Side-chain preferences of a nanobody directed at IscA

The surface that this nanobody covers on IscA, an Fe-S cluster assembly iron-binding protein from Pseudonocardiaceae, consists mainly of β-strands and neighbouring loops. It presents backbone groups, leucines, phenylalanines and arginines, which the binder meets with its CDR3 loop and part of its framework. All structures and changes in binding described here are computed, and none has been checked by experiment.

Target sequence: MLLITPDAGLAIQALTEQAGVAVDGGLRIDTLSANGSVPNFALSIAALPDEADQVVTEETTGSRVLLDSLTASYLADQELDVSSDAEGAFRFRFTPTAQAD

Starting nanobody: QVQLVESGGGMVQPGGSLRLSCAASGFTFSDYDISWVRRAPGKGPEWVSTISDSGGSTDYADSVKGRFTISRDNAKNTLYLQMNSLKPEDTALYYCAKVDYEPYSQLIYWGQGTQVTVSS

Predicted starting complex, target first:
């Protein structure tokens, strides 16, 4: 299952607040079909999960990441973290969890 | 604050044309590859096209190749999509997206999109 750092949870909270989205919303991550062999992801703020979404909650903030089953499968061994660029915009990143699972 | 504002959508008949625009602010537009992404009703997002930071390289999804043309004007911080020979399958909410490449290619869209409806 995707892990979410507390820093990513805070960033999602800030983005959902800026978007005016209720607490039931969150960061939606989708797998794109694209010209290429490497999985690509689209990140957006969604007001509600789709019916079949997996919802992953970051416990410190209560922030939510919303995944369809395909995306949840791709991210099952990943950790979602965040940094800020020089302009202060959030940059999300995925890192493998230690084999630790 | 990063903003991407899409416009130019509308209702057209099959075979018609539309030109979409995306106004960018809050980041250095000319430093980034930018994409169009669309979301059909009840479906996940689909990548449509990407243009390089300089505009020198373009790429398209097979489903739109030969019908759509992506372009950009870095002096105006604006991205364009010329859509010709539109089909009902092109009906979707269209977004522009900033591209991040690490560790996976990520297409980030935060605007409300512009609706394109193709129906007879």
């Amino acid at each position: 299952m995707l892990l979410i750092t507390p820093d990513a949870g805070l960033a999602i909270q800030a983005l959902t607040e800026q978007a005016g989205v209720a607490v039931d919303g969150g960061l939606r991550i989708d797998t794109l079909s694209a010209n290429g062999s490497v999985p690509n992801f689209a990140l957006s703020i969604a007001a509600l999960p789709d019916e079949a979404d997996q919802v992953v909650t970051e416990e410190t903030t209560g922030s939510r990441v919303l995944l369809d089953s395909l995306t949840a499968s791709y991210l099952a061994d990943q950790e979602l973290d965040v940094s800020s660029d020089a302009e202060g915009a959030f940059r999300f990143r995925f890192t493998p969890t230690a084999q630790a699972d | 604050q990063v903003q991407l504002v899409e416009s130019g959508g509308g209702m057209v008949q099959p075979g018609g044309s539309l030109r979409l625009s995306c106004a960018a602010s809050g980041f250095t537009f000319s430093d980034y590859d930018i994409s169009w992404v669309r979301r059909a009703p009840g479906k996940g997002p689909e990548w449509v096209s990407t243009i390089s930071d300089s505009g020198g390289s373009t790429d398209y999804a097979d489903s739109v190749k030969g019908r759509f043309t992506i372009s950009r004007d870095n002096a105006k911080n604006t991205l364009y999509l010329q859509m010709n020979s539109l089909k009902p399958e092109d009906t979707a909410l269209y977004y522009c997206a900033k591209v991040d490449y690490e560790p996976y290619s990520q297409l980030i869209y935060w605007g409300q999109g512009t609706q394109v409806t193709v129906s007879s």

Numbering is sequential along each chain and follows no antibody scheme. Each step edits the template, the best design so far. Edited residues belong to the binder, and the residues they contact belong to the target.

Step 1. Serine 105 to proline and glutamine 106 to isoleucine replace side chains that hydrogen-bond to target Asn40 and the Phe92 backbone, respectively. Given these edits, the variant is expected to surpass the starting design in binding, and becomes the template. Both bonds go, but Ile106 rests against Leu43 and Phe94. Hydrophobic burial, a stiffer loop or both may be responsible.

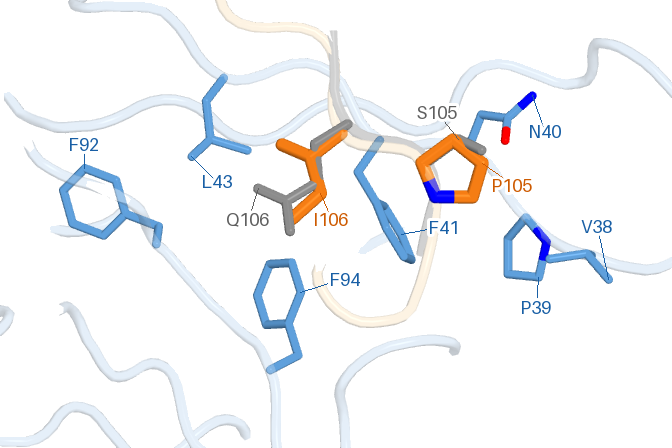
Serine 105 to proline and glutamine 106 to isoleucine near target Asn40, Leu43 and Phe94, with old side chains gray, new ones orange and target residues blue. In every panel, a dashed line is a polar contact in that particular model; the description keeps to bonds found in a majority of the models.

Step 2. Glutamate 102 to aspartate shortens a salt-bridge partner of target Arg91, and tyrosine 109 to valine removes a ring lying on Ala42, Leu43 and Ser44. The pair is expected to lower affinity. Backbone hydrogen bonds survive at both positions, so the lost salt bridge or ring packing probably accounts for the decline.

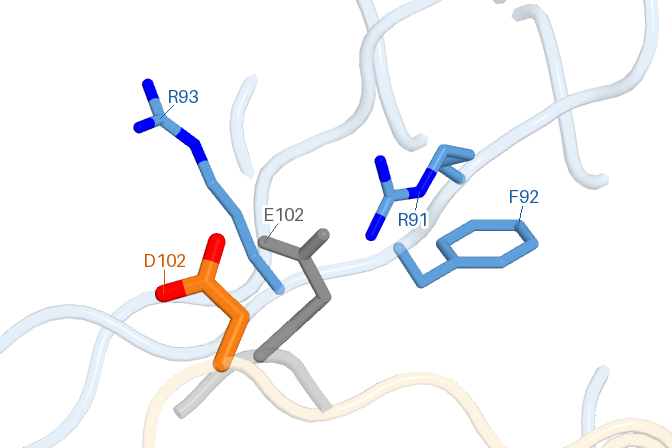
Glutamate 102 to aspartate beside target Arg91 and Arg93.

Step 3. Glutamate 102 to tyrosine alters the same Arg91 partner, while proline 103 to glutamate replaces a residue that grazes target Phe94. With these edits, the binder is predicted to bind more loosely. Tyr102 lies against Arg91 and Arg93 but lacks the salt bridge and the backbone bond to Phe94. Removing proline may also slacken the loop.

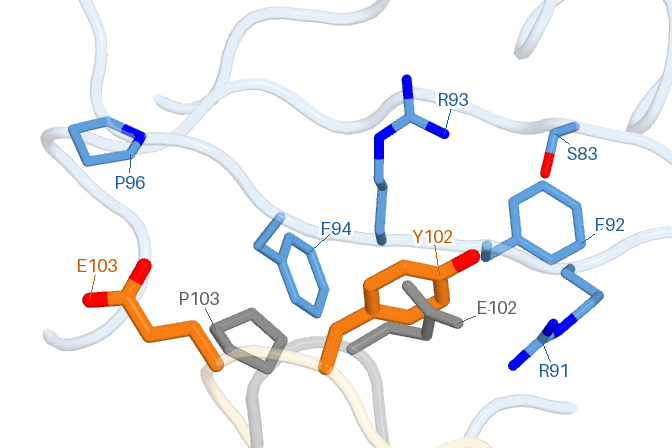
Glutamate 102 to tyrosine and proline 103 to glutamate near target Arg91, Arg93 and Phe94.

Step 4. Aspartate 100 to glutamate lengthens another salt-bridge partner of target Arg91, and proline 105 to alanine changes a contact with Asn40. This variant is expected to fall far short of the template. It cannot be placed reliably on the target, so no contacts explain the loss.

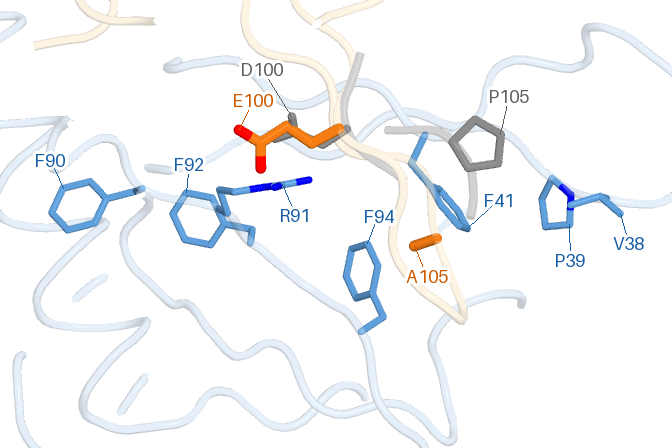
Aspartate 100 to glutamate and proline 105 to alanine, overlaid on the template's pose near target Phe41 and Arg91.

Step 5. Tyrosine 104 to phenylalanine and isoleucine 108 to arginine alter residues that touch target Val38 and, faintly, Leu43. The edits are expected to reduce affinity. Phe104 meets Phe41 and Phe94, and Arg108 bonds to the Phe90 backbone, but CDR1 loses backbone bonds to target Glu87. A positive charge near target Arg91 may be unfavourable.

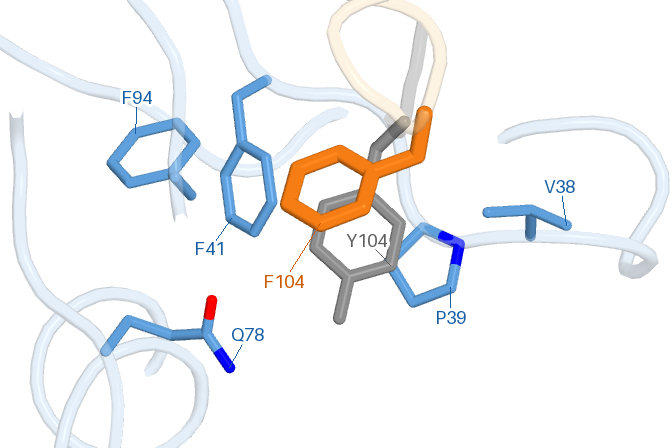
Tyrosine 104 to phenylalanine among target Val38, Phe41 and Phe94.

Step 6. Proline 105 to valine and isoleucine 108 to tryptophan change the neighbours of target Asn40 and Leu43. With both in place, the binder is predicted to bind as before, and the template stands. Trp108 reaches Leu15, Leu43 and Phe92, but binder Tyr109 and Trp110 lose contact with Leu43, suggesting that packing is merely redistributed.

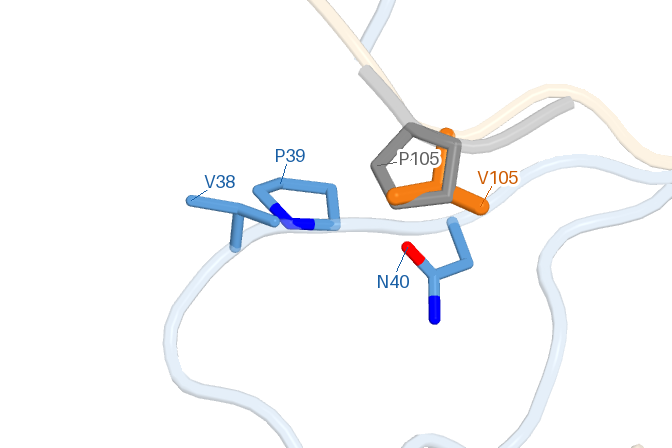
Proline 105 to valine beside target Pro39 and Asn40.

Step 7. Proline 105 to methionine, beside target Asn40, accompanies leucine 107 to arginine. Leu107 touches Leu32 and Ala42 and pairs its backbone with Phe41 and Leu43. Given these edits, the variant is expected to bind far less well than the template. No dependable structure emerges, though a charge may be poorly tolerated at this nonpolar site.

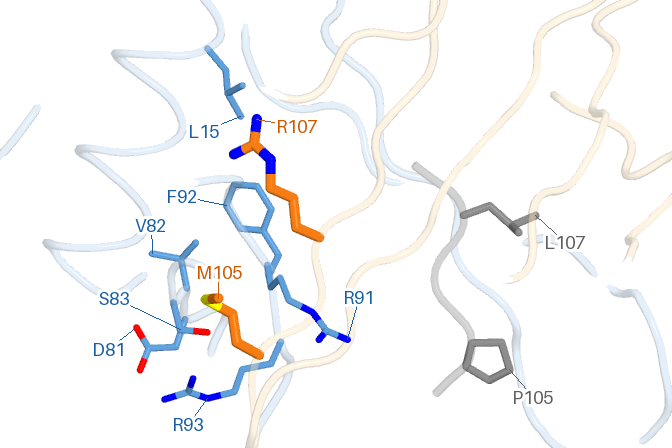
Proline 105 to methionine and leucine 107 to arginine, overlaid on the template's pose, with target Leu15, Arg91 and Phe92.

Step 8. Aspartate 100 to glutamine removes a charge paired with target Arg91, and leucine 107 to alanine trims the contact with Leu32 and Ala42. The edits are expected to leave affinity intact and are not carried forward. Gln100 bonds to the Phe90 and Phe92 backbones, perhaps offsetting the lost salt bridge, while Ala107 preserves the backbone pairing.

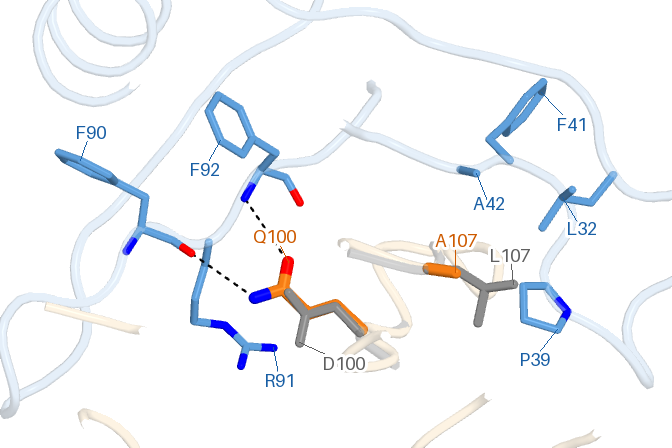
Aspartate 100 to glutamine and leucine 107 to alanine near target Arg91 and Leu32.

Step 9. Aspartate 100 to glutamate and glutamate 102 to tyrosine alter both salt bridges to target Arg91. The resulting binder is modelled as binding much as before, and the template stays. Glu100 keeps one bridge, apparently enough, and Tyr102 leans on Arg93. This tolerance suggests that proline removal contributes to the losses in steps 3 and 4.

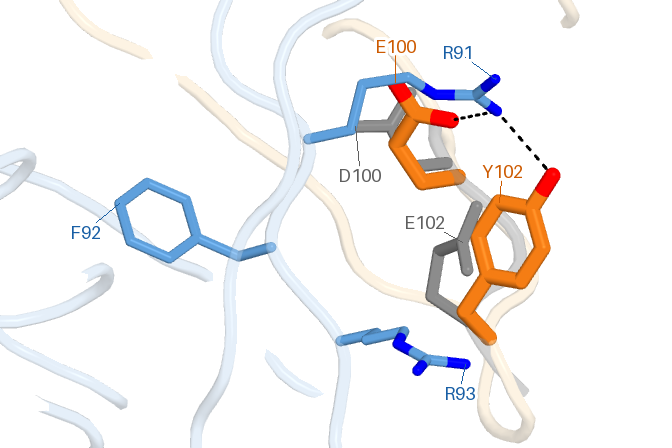
Aspartate 100 to glutamate and glutamate 102 to tyrosine beside target Arg91 and Arg93.

Step 10. Glutamate 102 to isoleucine removes an Arg91 partner, and tyrosine 109 to glutamine replaces the ring on target Ala42, Leu43 and Ser44. The variant is expected to fall short of the template. Ile102 still touches Arg93, whereas Gln109 retains only its backbone bond. Since step 9 tolerates losing Glu102, the missing ring is the likelier cause.

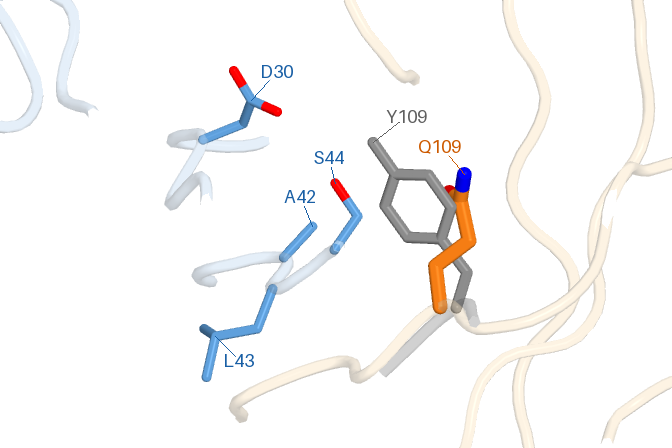
Tyrosine 109 to glutamine against target Ala42, Leu43 and Ser44.

Step 11. Proline 103 to threonine and tyrosine 104 to valine change a faint contact with target Phe94 and a firmer one with Val38. The pair is expected to preserve affinity and is not retained. Thr103 bonds to the Phe94 backbone, possibly replacing the bond that binder Glu102 loses, and Val104 meets Phe41.

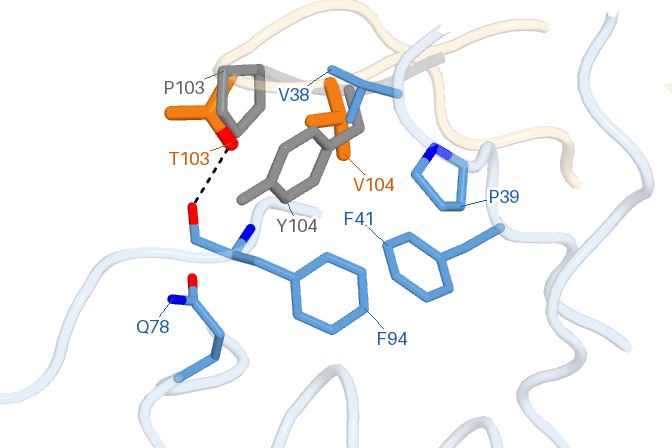
Proline 103 to threonine and tyrosine 104 to valine near target Val38, Phe41 and Phe94.

Step 12. Proline 105 to lysine and isoleucine 108 to aspartate replace residues that rest on target Asn40 and brush Leu43. Once edited, the binder is predicted to bind more tightly, and it becomes the template. Lys105 touches Pro39 and adds backbone bonds to Asn40. Asp108 makes little contact but may orient binder Lys98, which now bonds to the target's Phe90 backbone. Either edit could supply the gain.

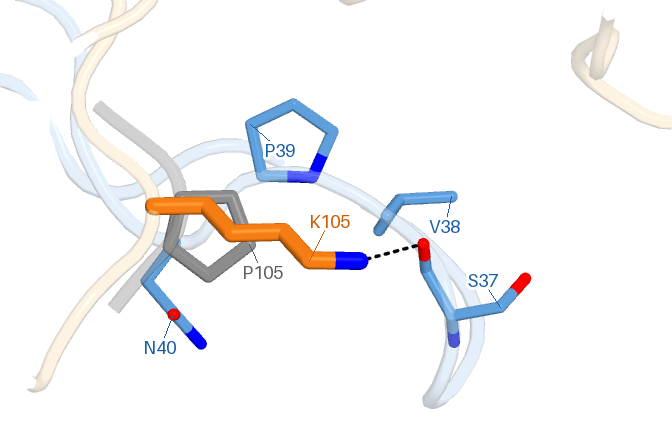
Proline 105 to lysine beside target Pro39 and Asn40.

Step 13. Threonine 50 to serine changes a CDR2 residue without a stable target contact, and aspartate 108 to arginine reverses a charge near target Leu43 and Phe90. The variant is expected to trail the template in binding. Neither new residue gains contacts, and the bond from Lys98 disappears. As in step 5, arginine may be repelled by nearby positive charges.

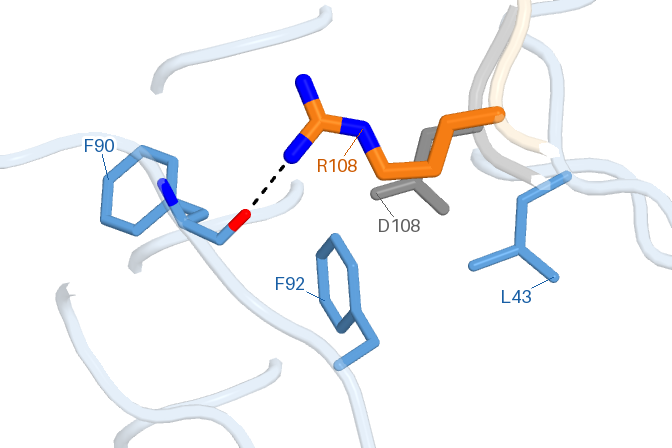
Aspartate 108 to arginine near target Leu43, Phe90 and Phe92.

Step 14. Isoleucine 106 to glutamine alters the contact with target Leu43 and Phe94, while aspartate 108 to tyrosine enlarges a scarcely engaged residue. The edits are expected to leave affinity unchanged, and the template remains. Both new side chains touch Leu43 and bond to the Phe92 backbone, perhaps balancing the loss of Lys98's bond to the target.

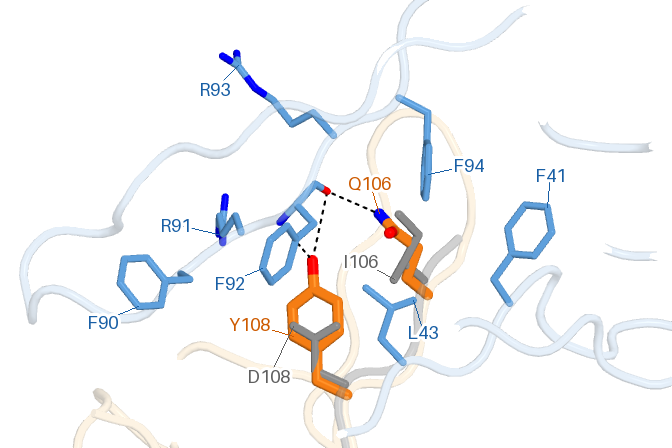
Isoleucine 106 to glutamine and aspartate 108 to tyrosine near target Leu43, Phe92 and Phe94.

Step 15. Isoleucine 34 to methionine affects a CDR1 residue with no lasting target contact, and tyrosine 104 to asparagine removes a ring now lying on target Asn40, Phe41 and Phe94. With these edits the binder is predicted to bind more tightly, and both are carried forward. Asn104 only skims Gln78 and Phe94, Met34 stays uninvolved, and binder Ile106 gains contact with Arg93 as Asp100 loses its salt bridge. These contacts do not readily explain the gain.

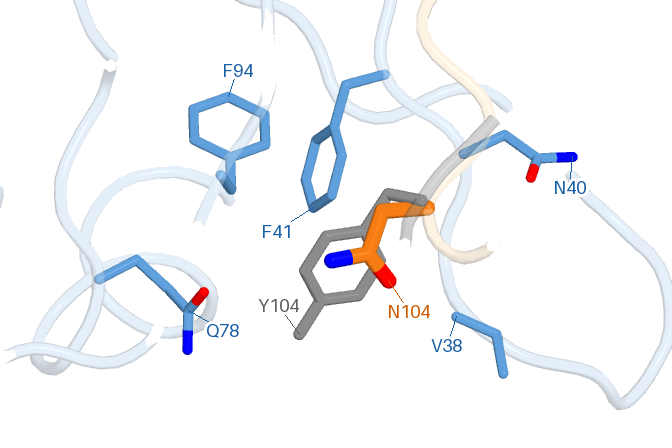
Tyrosine 104 to asparagine near target Phe41, Gln78 and Phe94.

Step 16. Aspartate 100 to glutamate changes a residue bonded to target Arg91 and Phe92, and isoleucine 106 to arginine changes one lying against Leu43, Arg93 and Phe94. The variant is expected to bind less well than the template. Glu100 forms a salt bridge with Arg91, and Arg106 bonds to the Phe92 backbone but leaves Arg93. Repulsion from the target's arginines may outweigh these bonds.

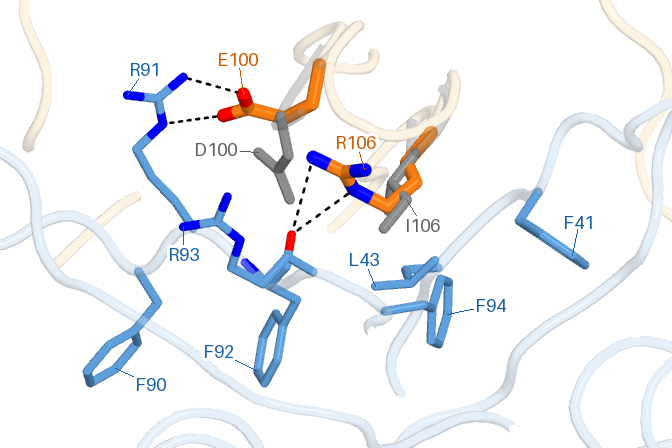
Aspartate 100 to glutamate and isoleucine 106 to arginine near target Leu43, Arg91 and Arg93.

Step 17. Tyrosine 101 to phenylalanine alters a contact with target Arg93, and aspartate 108 to tyrosine replaces a residue grazing Leu43, Phe90 and Phe92. The pair is expected to maintain affinity and is set aside. Tyr108 engages Leu43 and Phe92, while Phe101 leaves Arg93 and binder Lys98 loses its bond, so gains and losses plausibly cancel.

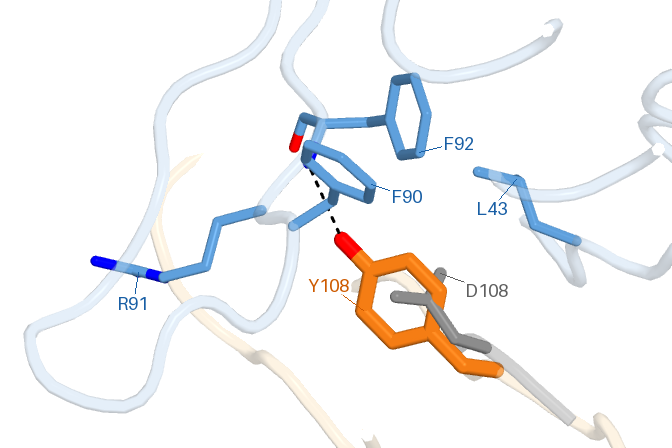
Aspartate 108 to tyrosine beside target Leu43 and Phe92.

Step 18. Tyrosine 32 to tryptophan replaces a hydrogen-bond partner of target Asp85, and leucine 107 to tyrosine enlarges the residue on Leu32. So edited, the binder is predicted to bind more loosely. Trp32 still touches Arg91 but loses the Asp85 bond, while Tyr107 spreads onto Asn40 and Ala42. The lost bond or crowding at 107 could be responsible.

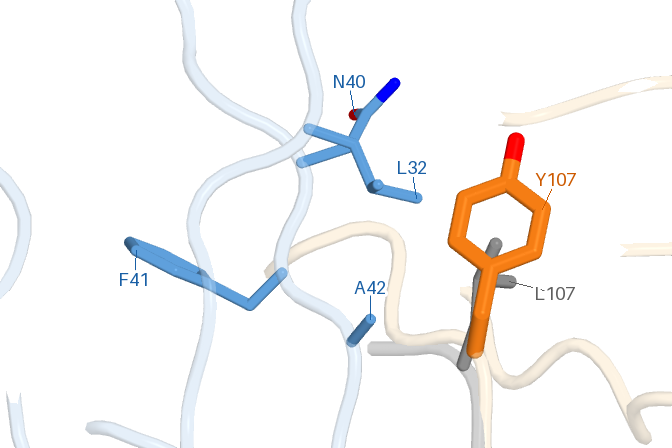
Leucine 107 to tyrosine among target Leu32, Asn40 and Ala42.

Step 19. Lysine 105 to leucine and leucine 107 to tryptophan change the residues on target Asn40 and Leu32. Given these edits, the variant is expected to fall far below the template in binding. Backbone pairing persists, and Trp107 additionally touches Asn40 and Ala42. Bulk at 107 may again be costly, but the contacts do not explain so large a loss.

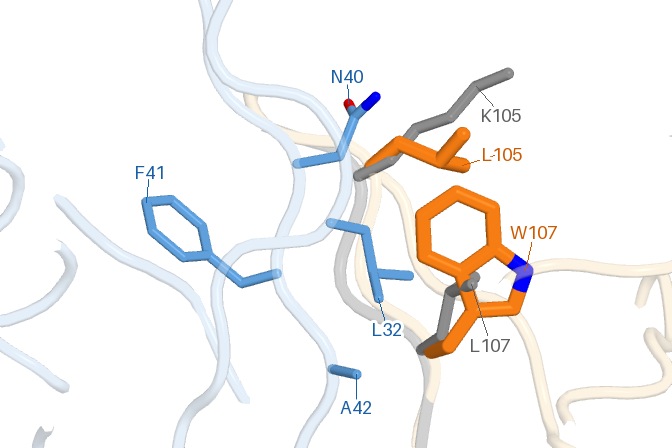
Lysine 105 to leucine and leucine 107 to tryptophan near target Leu32, Asn40 and Ala42.

The best design overall is that of step 15, which differs from the start by Met34, Asn104, Lys105, Ile106 and Asp108. It is predicted to bind far better than the starting nanobody, although its modelled interface is only moderately certain.

Final sequence: QVQLVESGGGMVQPGGSLRLSCAASGFTFSDYDMSWVRRAPGKGPEWVSTISDSGGSTDYADSVKGRFTISRDNAKNTLYLQMNSLKPEDTALYYCAKVDYEPNKILDYWGQGTQVTVSS

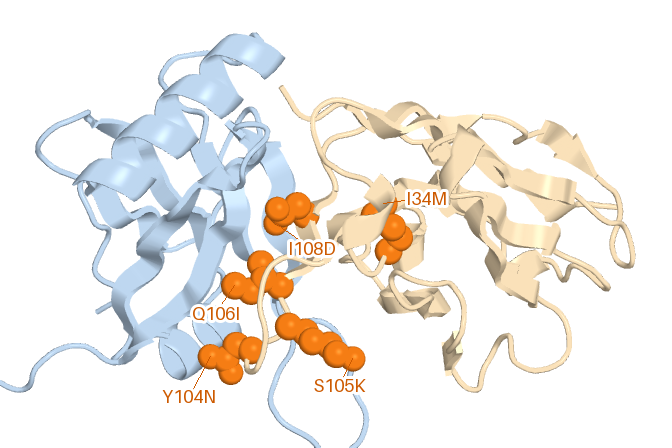
The final complex, with the target pale blue, the binder pale orange and side chains that differ from the start as orange spheres.

The predictions favour a CDR3 that pairs its backbone with target Phe41 and Leu43 through positions 105, 107 and 109. Around this pairing, they favour lysine at 105, isoleucine at 106 against target Leu43 and Phe94, a modest nonpolar residue at 107, and tyrosine at 109 across target Ala42 to Ser44. Position 100 suits an acidic or amide group that can engage target Arg91 or the adjoining backbone. Position 108 holds aspartate but accepts aromatic rings, and 104 needs no ring. In the framework, Trp110 covers a hydrophobic patch and Arg39 pairs with target Asp30, although neither is tested by an edit.

Because the edits come in pairs, each preference remains an inference. With that caution, the predictions argue against arginine at 106, 107 or 108, large rings at 107, and removing the ring at 109. Alanine, methionine and leucine at 105 are also suspect, since each appears only in a variant predicted to bind far more weakly.